A protein surface that mixes exposed hydrophobic side chains with carboxylates poses a double problem: a binder must cover the greasy groups without stranding the charged ones away from water or a polar partner. Such a surface was the site here, on a CTP/GMP synthase operon protein from Halobacteria, where a strand, a loop and an acidic helix lay side by side. The binder was a nanobody (VHH). All structures and changes in binding were computed from modelled interfaces, and none was measured.

Target sequence: MSMDAIVAGPDEDDIGEALEAAGADVARVTGVLSRPTLEEAGVLEAELYVLTDVSEATTIPIVCDLNDEIRTVVYARETIPDFIKGQLDLAVDPQLMDAAVVADELTS

Starting nanobody: QLQLVESGGGLVQAGGSLRLSCTASGSRGTMGWFRQGPGKEREFVAVIGSRRGATKYVDSVKGRFTISRDNAKNTLYLQMNSLKSEDTAVYYCAAFDYRGGNYDYWGKGTRVTVSS

Modelled complex:
């Protein structure tokens, strides 16, 4: 059984690739994200939302509103804004933890 | 609070082997080993995930060191083979806290000395 995941932002540190290698079905979205864009990416049914672009941090509350069961993750090198910290299940800097190990944690 | 206790350090000849252990007092997510050699900064050695055992090693130990874990015993291991003088260091067990995004739990270390 595969997990449905959304990776929002660039995959320069390979979290999307690592999730695919661990057996997840990954929808990849970039650019300026909105409620309709997230719905088109499958957010209502996804199990995992991974944000790699902290400038889109406002998508975290939107995703949580649209799907209250989704797990939320930031995988980014930039400082995480305080306003989303209470809604994150995981927050990881790629310099501190490799994508393969994080994907192992996420696909359990 | 999670407590980590390393053991298994000692004096060993170059080319020899040593196995380090780390016993954790509680929750055992992603764990790893770091080391600090004389006059050097602490460096990453290896990490292992909690479920499927995905691993990552620093390049200098690949093929020589193996990280593993026994979740029933709350124990992390580092099997060190083909030891070199450059491996001389204090070895630290660490646990990663995904909520804070950092290695927040550390043992006090165990010393490994590799003699030529």
């Amino acid at each position: 059984m595969s997990m449905d995941a959304i990776v929002a932002g660039p995959d320069e540190d390979d979290i999307g690739e690592a999730l695919e290698a661990a057996g997840a079905d990954v929808a990849r979205v970039t650019g300026v994200l909105s409620r309709p864009t997230l719905e088109e990416a499958g957010v209502l049914e996804a199990e995992l939302y991974v944000l790699t672009d902290v400038s889109e941090a406002t998508t975290i509350p939107i995703v949580c509103d649209l799907n209250d069961e989704i797990r939320t993750v930031v995988y980014a090198r930039e400082t995480i804004p305080d306003f989303i910290k209470g809604q994150l299940d995981l927050a990881v800097d790629p310099q501190l933890m490799d994508a393969a190990v994080v994907a192992d944690e996420l696909t359990s | 609070q999670l407590q980590l206790v390393e053991s298994g350090g000692g004096l060993v000849q170059a080319g020899g082997s040593l196995r380090l252990s780390c016993t954790a007092s509680g929750s055992r997510g992603t764990m790893g080993w770091f080391r600090q050699g004389p006059g050097k900064e602490r460096e990453f050695v290896a990490v292992i995930g909690s479920r499927r055992g995905a691993t990552k090693y620093v390049d200098s130990v690949k093929g020589r060191f193996t990280i593993s874990r026994d979740n029933a015993k709350n124990t992390l291991y580092l099997q060190m083979n083909s030891l070199k003088s450059e491996d001389t260091a204090v070895y630290y067990c660490a646990a990663f806290d995904y909520r804070g995004g950092n290695y927040d739990y550390w043992g006090k270390g165990t010393r490994v000395t590799v003699s030529s």

Residues were numbered sequentially along each chain, without an antibody numbering scheme. In the starting model, binder Thr30, Val47, Phe96 and Tyr103 gathered around target Met97 in the loop. Binder Tyr98 reached between the target's strand and helix, while binder Arg52, Gly53 and Ala54 offered backbone hydrogen bonds to target Asp104 on the helix.

The first mutant, G101L, was predicted to bind far worse than the start. Binder Gly101 had only grazed target Ala91 and Leu96, and with leucine there the complex had no reliable pose. Glycine can fit tight spaces and adopt backbone angles that other residues resist, and either property may have mattered.

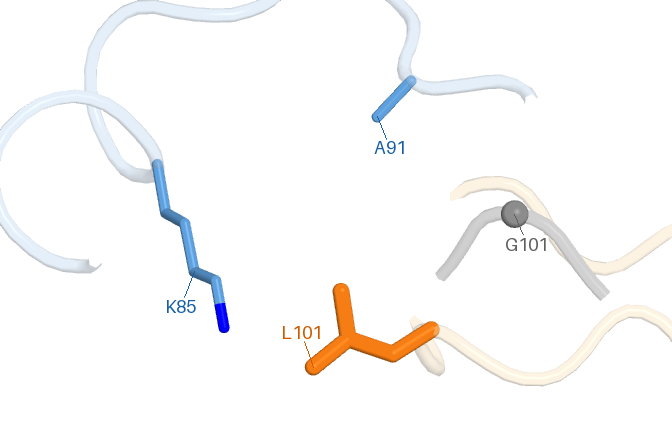
G101L laid onto the earlier design's pose, with the old residue in gray, the new side chain in orange, and target Lys85 and Ala91 in blue. Throughout, dashed lines are the polar contacts of just the one model drawn; a bond that most other predictions lack is treated as absent in the text.

With G53R, predicted affinity decreased sharply. Binder Gly53 had hydrogen-bonded to target Asp104 through its backbone, whereas the mutant could not be placed with confidence. An arginine near an aspartate might seem attractive, but a salt bridge needs suitable geometry, and this loop perhaps could not accommodate so long a side chain.

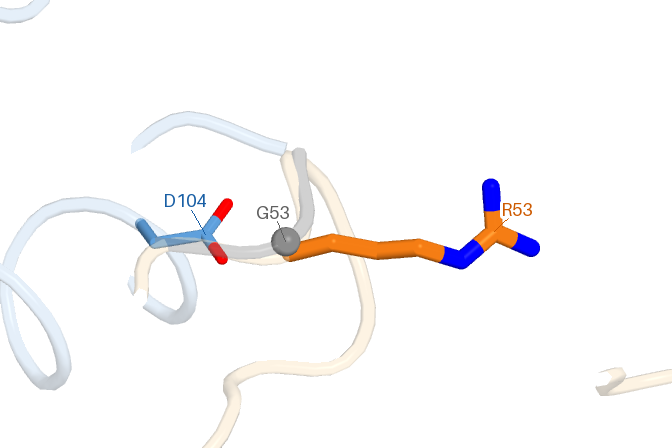
G53R superimposed on the earlier pose, beside target Asp104.

Y98L ranked far lower than the start. Binder Tyr98 had rested against target Leu90, Val92 and Glu105 while its main chain bonded to that of target Ala91. Leucine left no dependable arrangement to inspect, suggesting that hydrophobicity alone could not replace the reach and flat face of the ring.

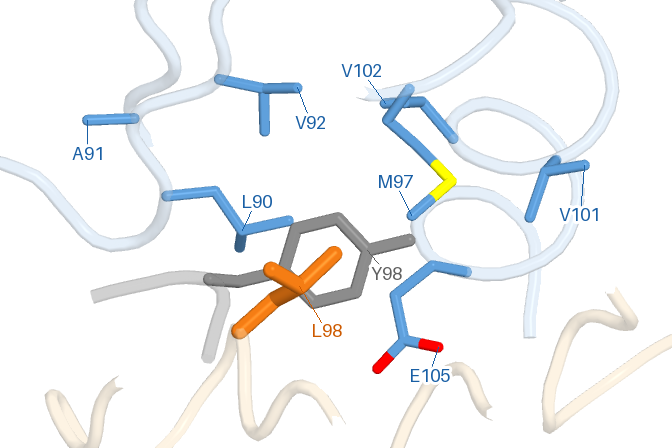
Y98L laid onto the earlier pose, among target Leu90, Ala91, Val92, Met97 and Glu105.

The swap F96I was predicted to diminish binding greatly. Binder Phe96 had covered target Val92 and Met97, and the isoleucine version found no convincing fit. Aromatic rings pack well against the polarizable sulfur of methionine, an interaction that a shorter, branched side chain probably could not reproduce.

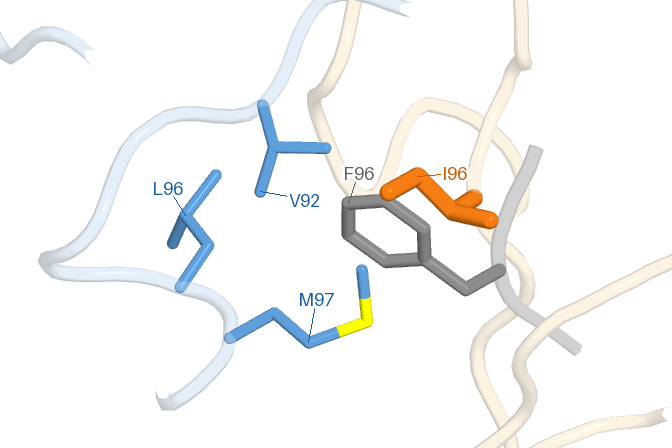
F96I with target Val92, Leu96 and Met97.

A54Y came next and was predicted to bind much worse, so the start remained the best design so far. Binder Ala54 had both touched target Asp104 and formed a backbone hydrogen bond to it. With tyrosine the pose became uncertain, plausibly because the ring was too large for the space against the helix.

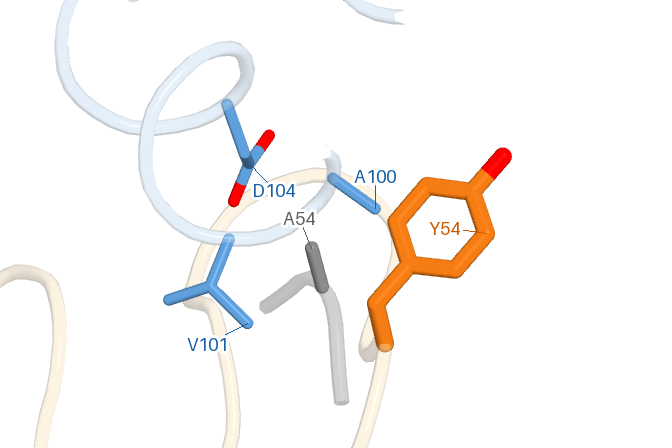
A54Y beside target Ala100, Val101 and Asp104.

A54V, at the same position, increased predicted affinity. Where alanine had contacted only target Asp104, binder Val54 also lay against target Ala100 and Val101. The backbone hydrogen bonds from binder positions 53 and 54 to that aspartate disappeared, while binder Gly101 gained a main-chain bond with target Ala91. A modest addition of nonpolar surface apparently outweighed the lost bonds, filling a space that tyrosine would have overfilled. This mutant became the best design so far, and A54V was carried forward.

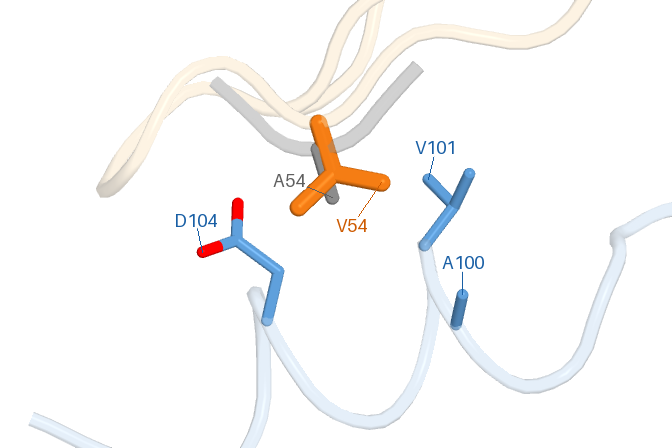
A54V beside target Ala100, Val101 and Asp104.

On that background, T30L ranked far lower. Binder Thr30 had sat against target Met97, and no trustworthy pose emerged with leucine. Although leucine is usually a good neighbor for methionine, the other binder residues around it may have left no room for a larger side chain.

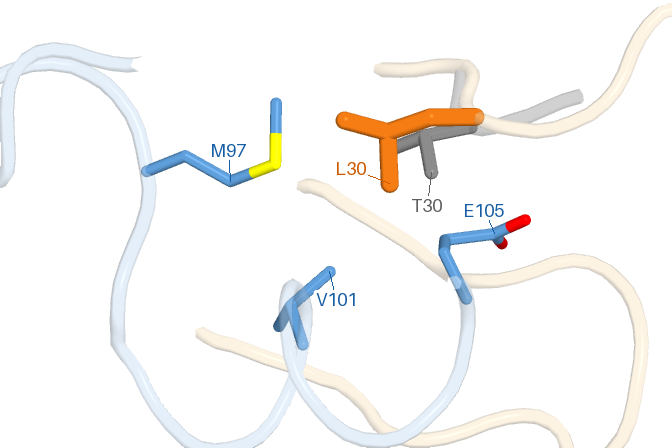
T30L near target Met97, Val101 and Glu105.

Y98V brought a large decrease in predicted affinity. The contacts of binder Tyr98 with the target's strand and Glu105 gave way to a poorly defined complex. Valine favors extended backbones, but it was presumably too short to span the surface that tyrosine had covered.

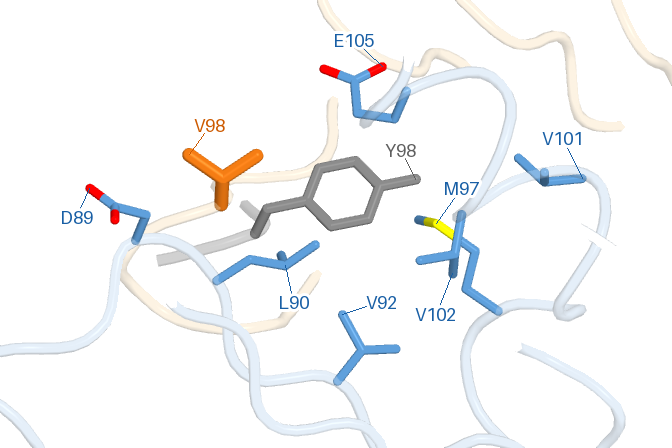
Y98V among target Leu90, Val92, Met97, Val102 and Glu105.

Y98L, now tested with A54V present, was again predicted to bind far worse. No settled pose replaced the one in which the tyrosine had met target Leu90, Val92 and Glu105. The added packing at binder position 54 evidently could not compensate for losing the ring.

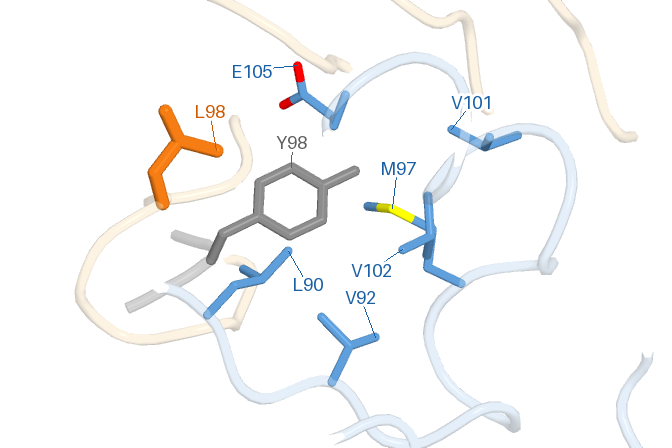
Y98L among target Leu90, Val92, Met97, Val101 and Glu105.

The G49L mutant ranked far below the best design so far. Binder Gly49 had made only glancing contact with target Val101 and Asp104, and the leucine mutant could not be positioned reliably. Sparse contact need not mean spare room: the lack of a side chain may have been what let the helix approach.

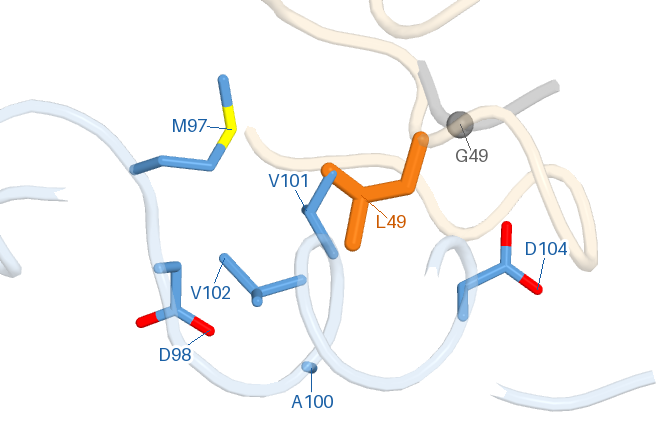
G49L overlaid on the earlier pose, with target Met97, Ala100, Val101 and Asp104.

G100R was predicted to boost binding. Binder residue 100 merely brushed target Ala91 before and after, so its own contacts did not explain the gain. Elsewhere, binder Val47 picked up contact with target Val101, and binder Ser50 formed a backbone hydrogen bond to target Asp104. The swap may have shifted how the nanobody sat, or its positive charge may have suited the acidic target at a distance. G100R joined A54V in the best design so far.

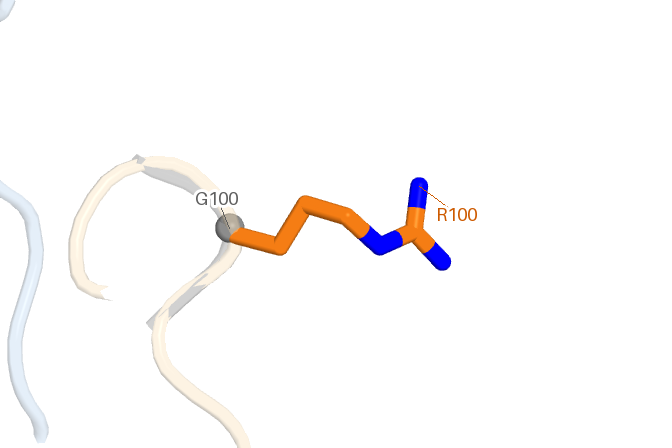
G100R, with no target residue close enough to be drawn.

R51S ranked higher than that double mutant. Like the arginine before it, binder Ser51 touched target Ser108 and made a backbone hydrogen bond to target Asp104. The long cationic side chain was therefore unnecessary for those contacts, though they left the improvement unexplained. One possibility was that a small polar residue suited this turn better. R51S was kept alongside A54V and G100R.

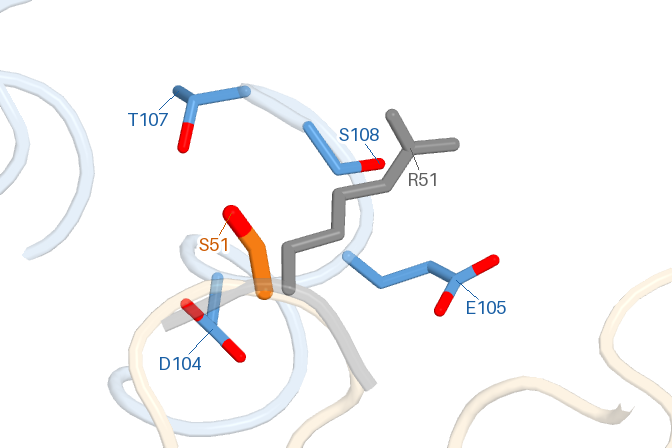
R51S near target Asp104, Glu105, Thr107 and Ser108.

After the swap G49D, predicted affinity decreased steeply. The light contact of binder Gly49 with target Val101 and Asp104 was replaced by no credible binding mode. Repulsion from the acidic helix could have contributed, but neutral leucine had also fared badly, so lack of room was the simpler inference.

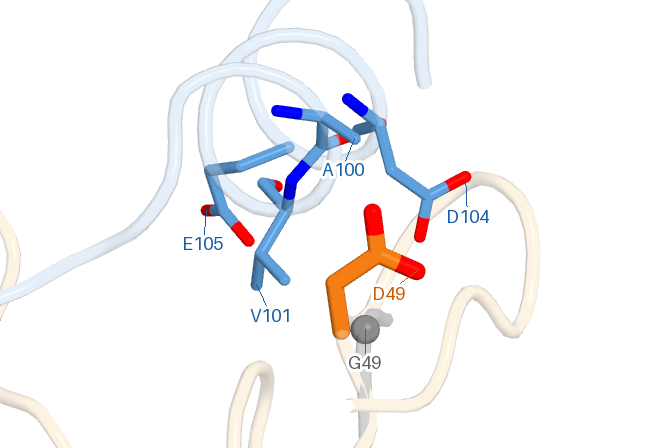
G49D laid onto the earlier pose, with target Ala100, Val101, Asp104 and Glu105.

G29S left predicted affinity essentially unchanged. Binder Gly29 had just reached target Glu105, and serine made no persistent contact with the target. This glycine seemed to lie at the rim, where a small side chain mattered little. The swap was not retained.

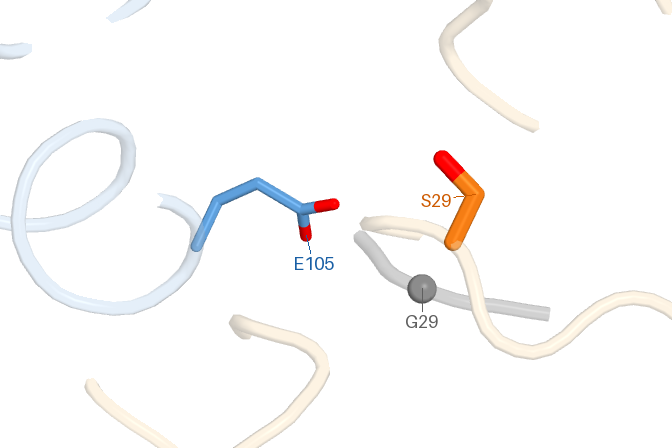
G29S beside target Glu105.

Y98R was predicted to diminish binding severely. Binder Arg98 still touched target Leu90, but it lost the tyrosine's contacts with target Val92 and Glu105 and the main-chain bond to target Ala91. It also brought a positive charge close to target Arg71. Binder Val47 parted from target Met97 and Val101, and binder Ser50 lost its bond to target Asp104. New hydrogen bonds, from binder Thr30 to target Glu105 and from binder Tyr103 to the backbone of target Leu96, did not make up the difference. Repulsion probably added to the cost that all the swaps at this position shared, the loss of the ring.

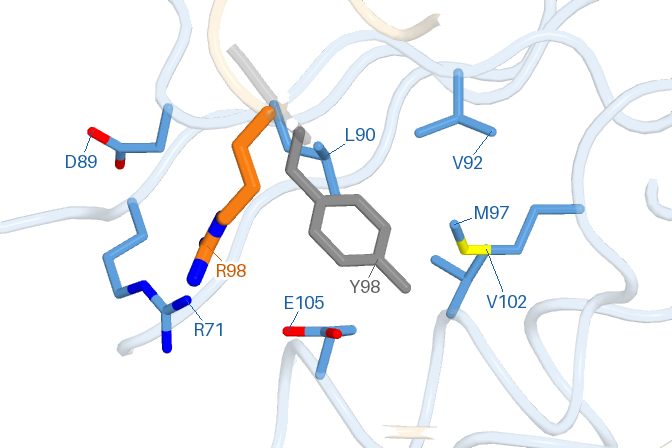
Y98R with target Arg71, Asp89, Leu90, Val92 and Glu105.

The T30R mutant was predicted to bind far worse than the best design so far. Threonine had lain against target Met97, while arginine yielded no well-defined complex despite the acidic residues nearby. Since a hydrophobic and a charged replacement had both ranked poorly, size was the likely common cause.

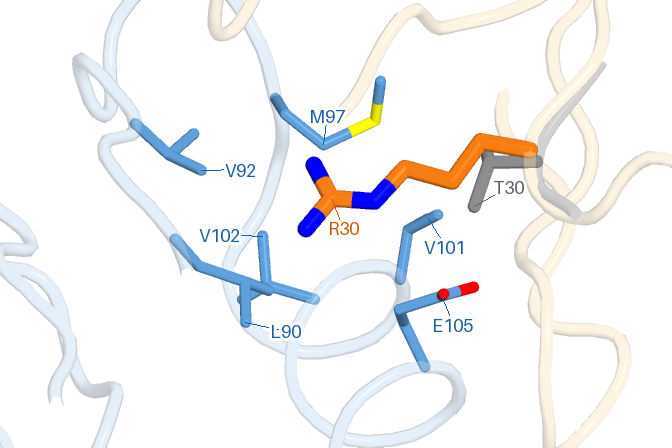
T30R superimposed on the earlier pose, among target Val92, Met97, Val101 and Glu105.

G53T ranked about level with the best design so far and was not carried forward. In this background binder Gly53 only skimmed target Asp104, as did threonine. Binder Ser51 gained a hydrogen bond to that aspartate but lost contact with target Ser108, and binder Arg52 gave up its backbone bond and salt bridge to the aspartate. These changes may have roughly cancelled. Glycine was thus replaceable here, although arginine had been tested in a different background, so size alone might not explain the contrast.

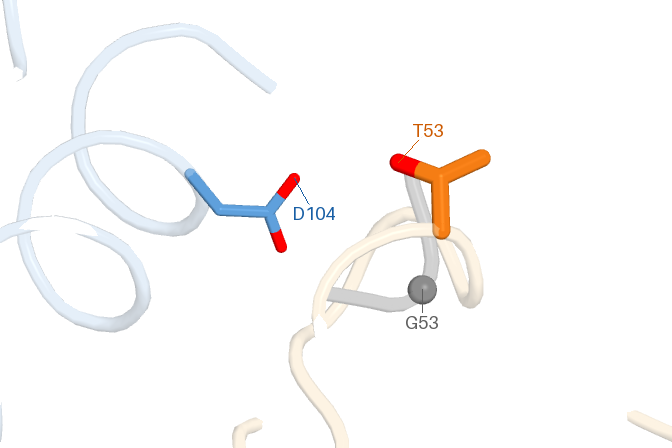
G53T beside target Asp104.

The best design overall was A54V+G100R+R51S, which ranked far higher than the start and had a confidently predicted interface.

Final nanobody: QLQLVESGGGLVQAGGSLRLSCTASGSRGTMGWFRQGPGKEREFVAVIGSSRGVTKYVDSVKGRFTISRDNAKNTLYLQMNSLKSEDTAVYYCAAFDYRRGNYDYWGKGTRVTVSS

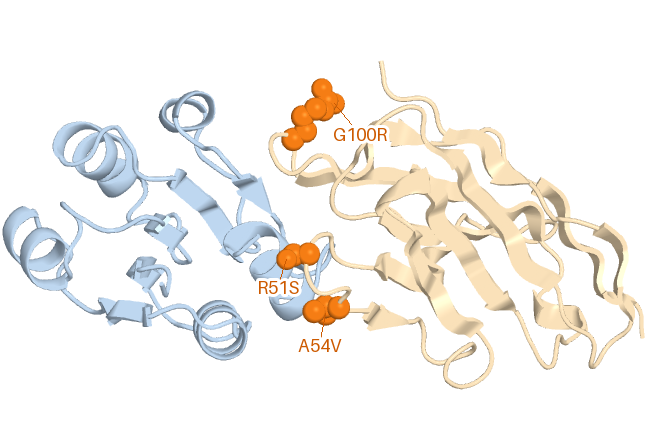
The whole final complex, with the target in pale blue, the binder in pale orange and the side chains that differ from the start as orange spheres.

For this target, the predictions favored aromatic cover over the hydrophobic patch: binder Tyr98 across target Leu90, Val92 and Glu105, with its backbone paired to target Ala91, and binder Phe96 over target Val92 and Met97. A compact Thr30, together with Val47 and Tyr103, completed the binder's hold on that methionine. Against the helix, they favored glycine at binder position 49 and a modest hydrophobic side chain, valine, at 54. In the final model, the backbone of binder residues 50 to 52 hydrogen-bonded to target Asp104, while binder Arg52 and Lys56 formed salt bridges with target Asp104 and Asp98, respectively. Serine was preferred at binder position 51 and arginine at 100, for less certain reasons. The changes to avoid in the binder, according to the predictions, were removing the rings at 96 and 98, adding bulk at 30, 49 or 101, and placing a side chain as large as arginine at 53 or tyrosine at 54.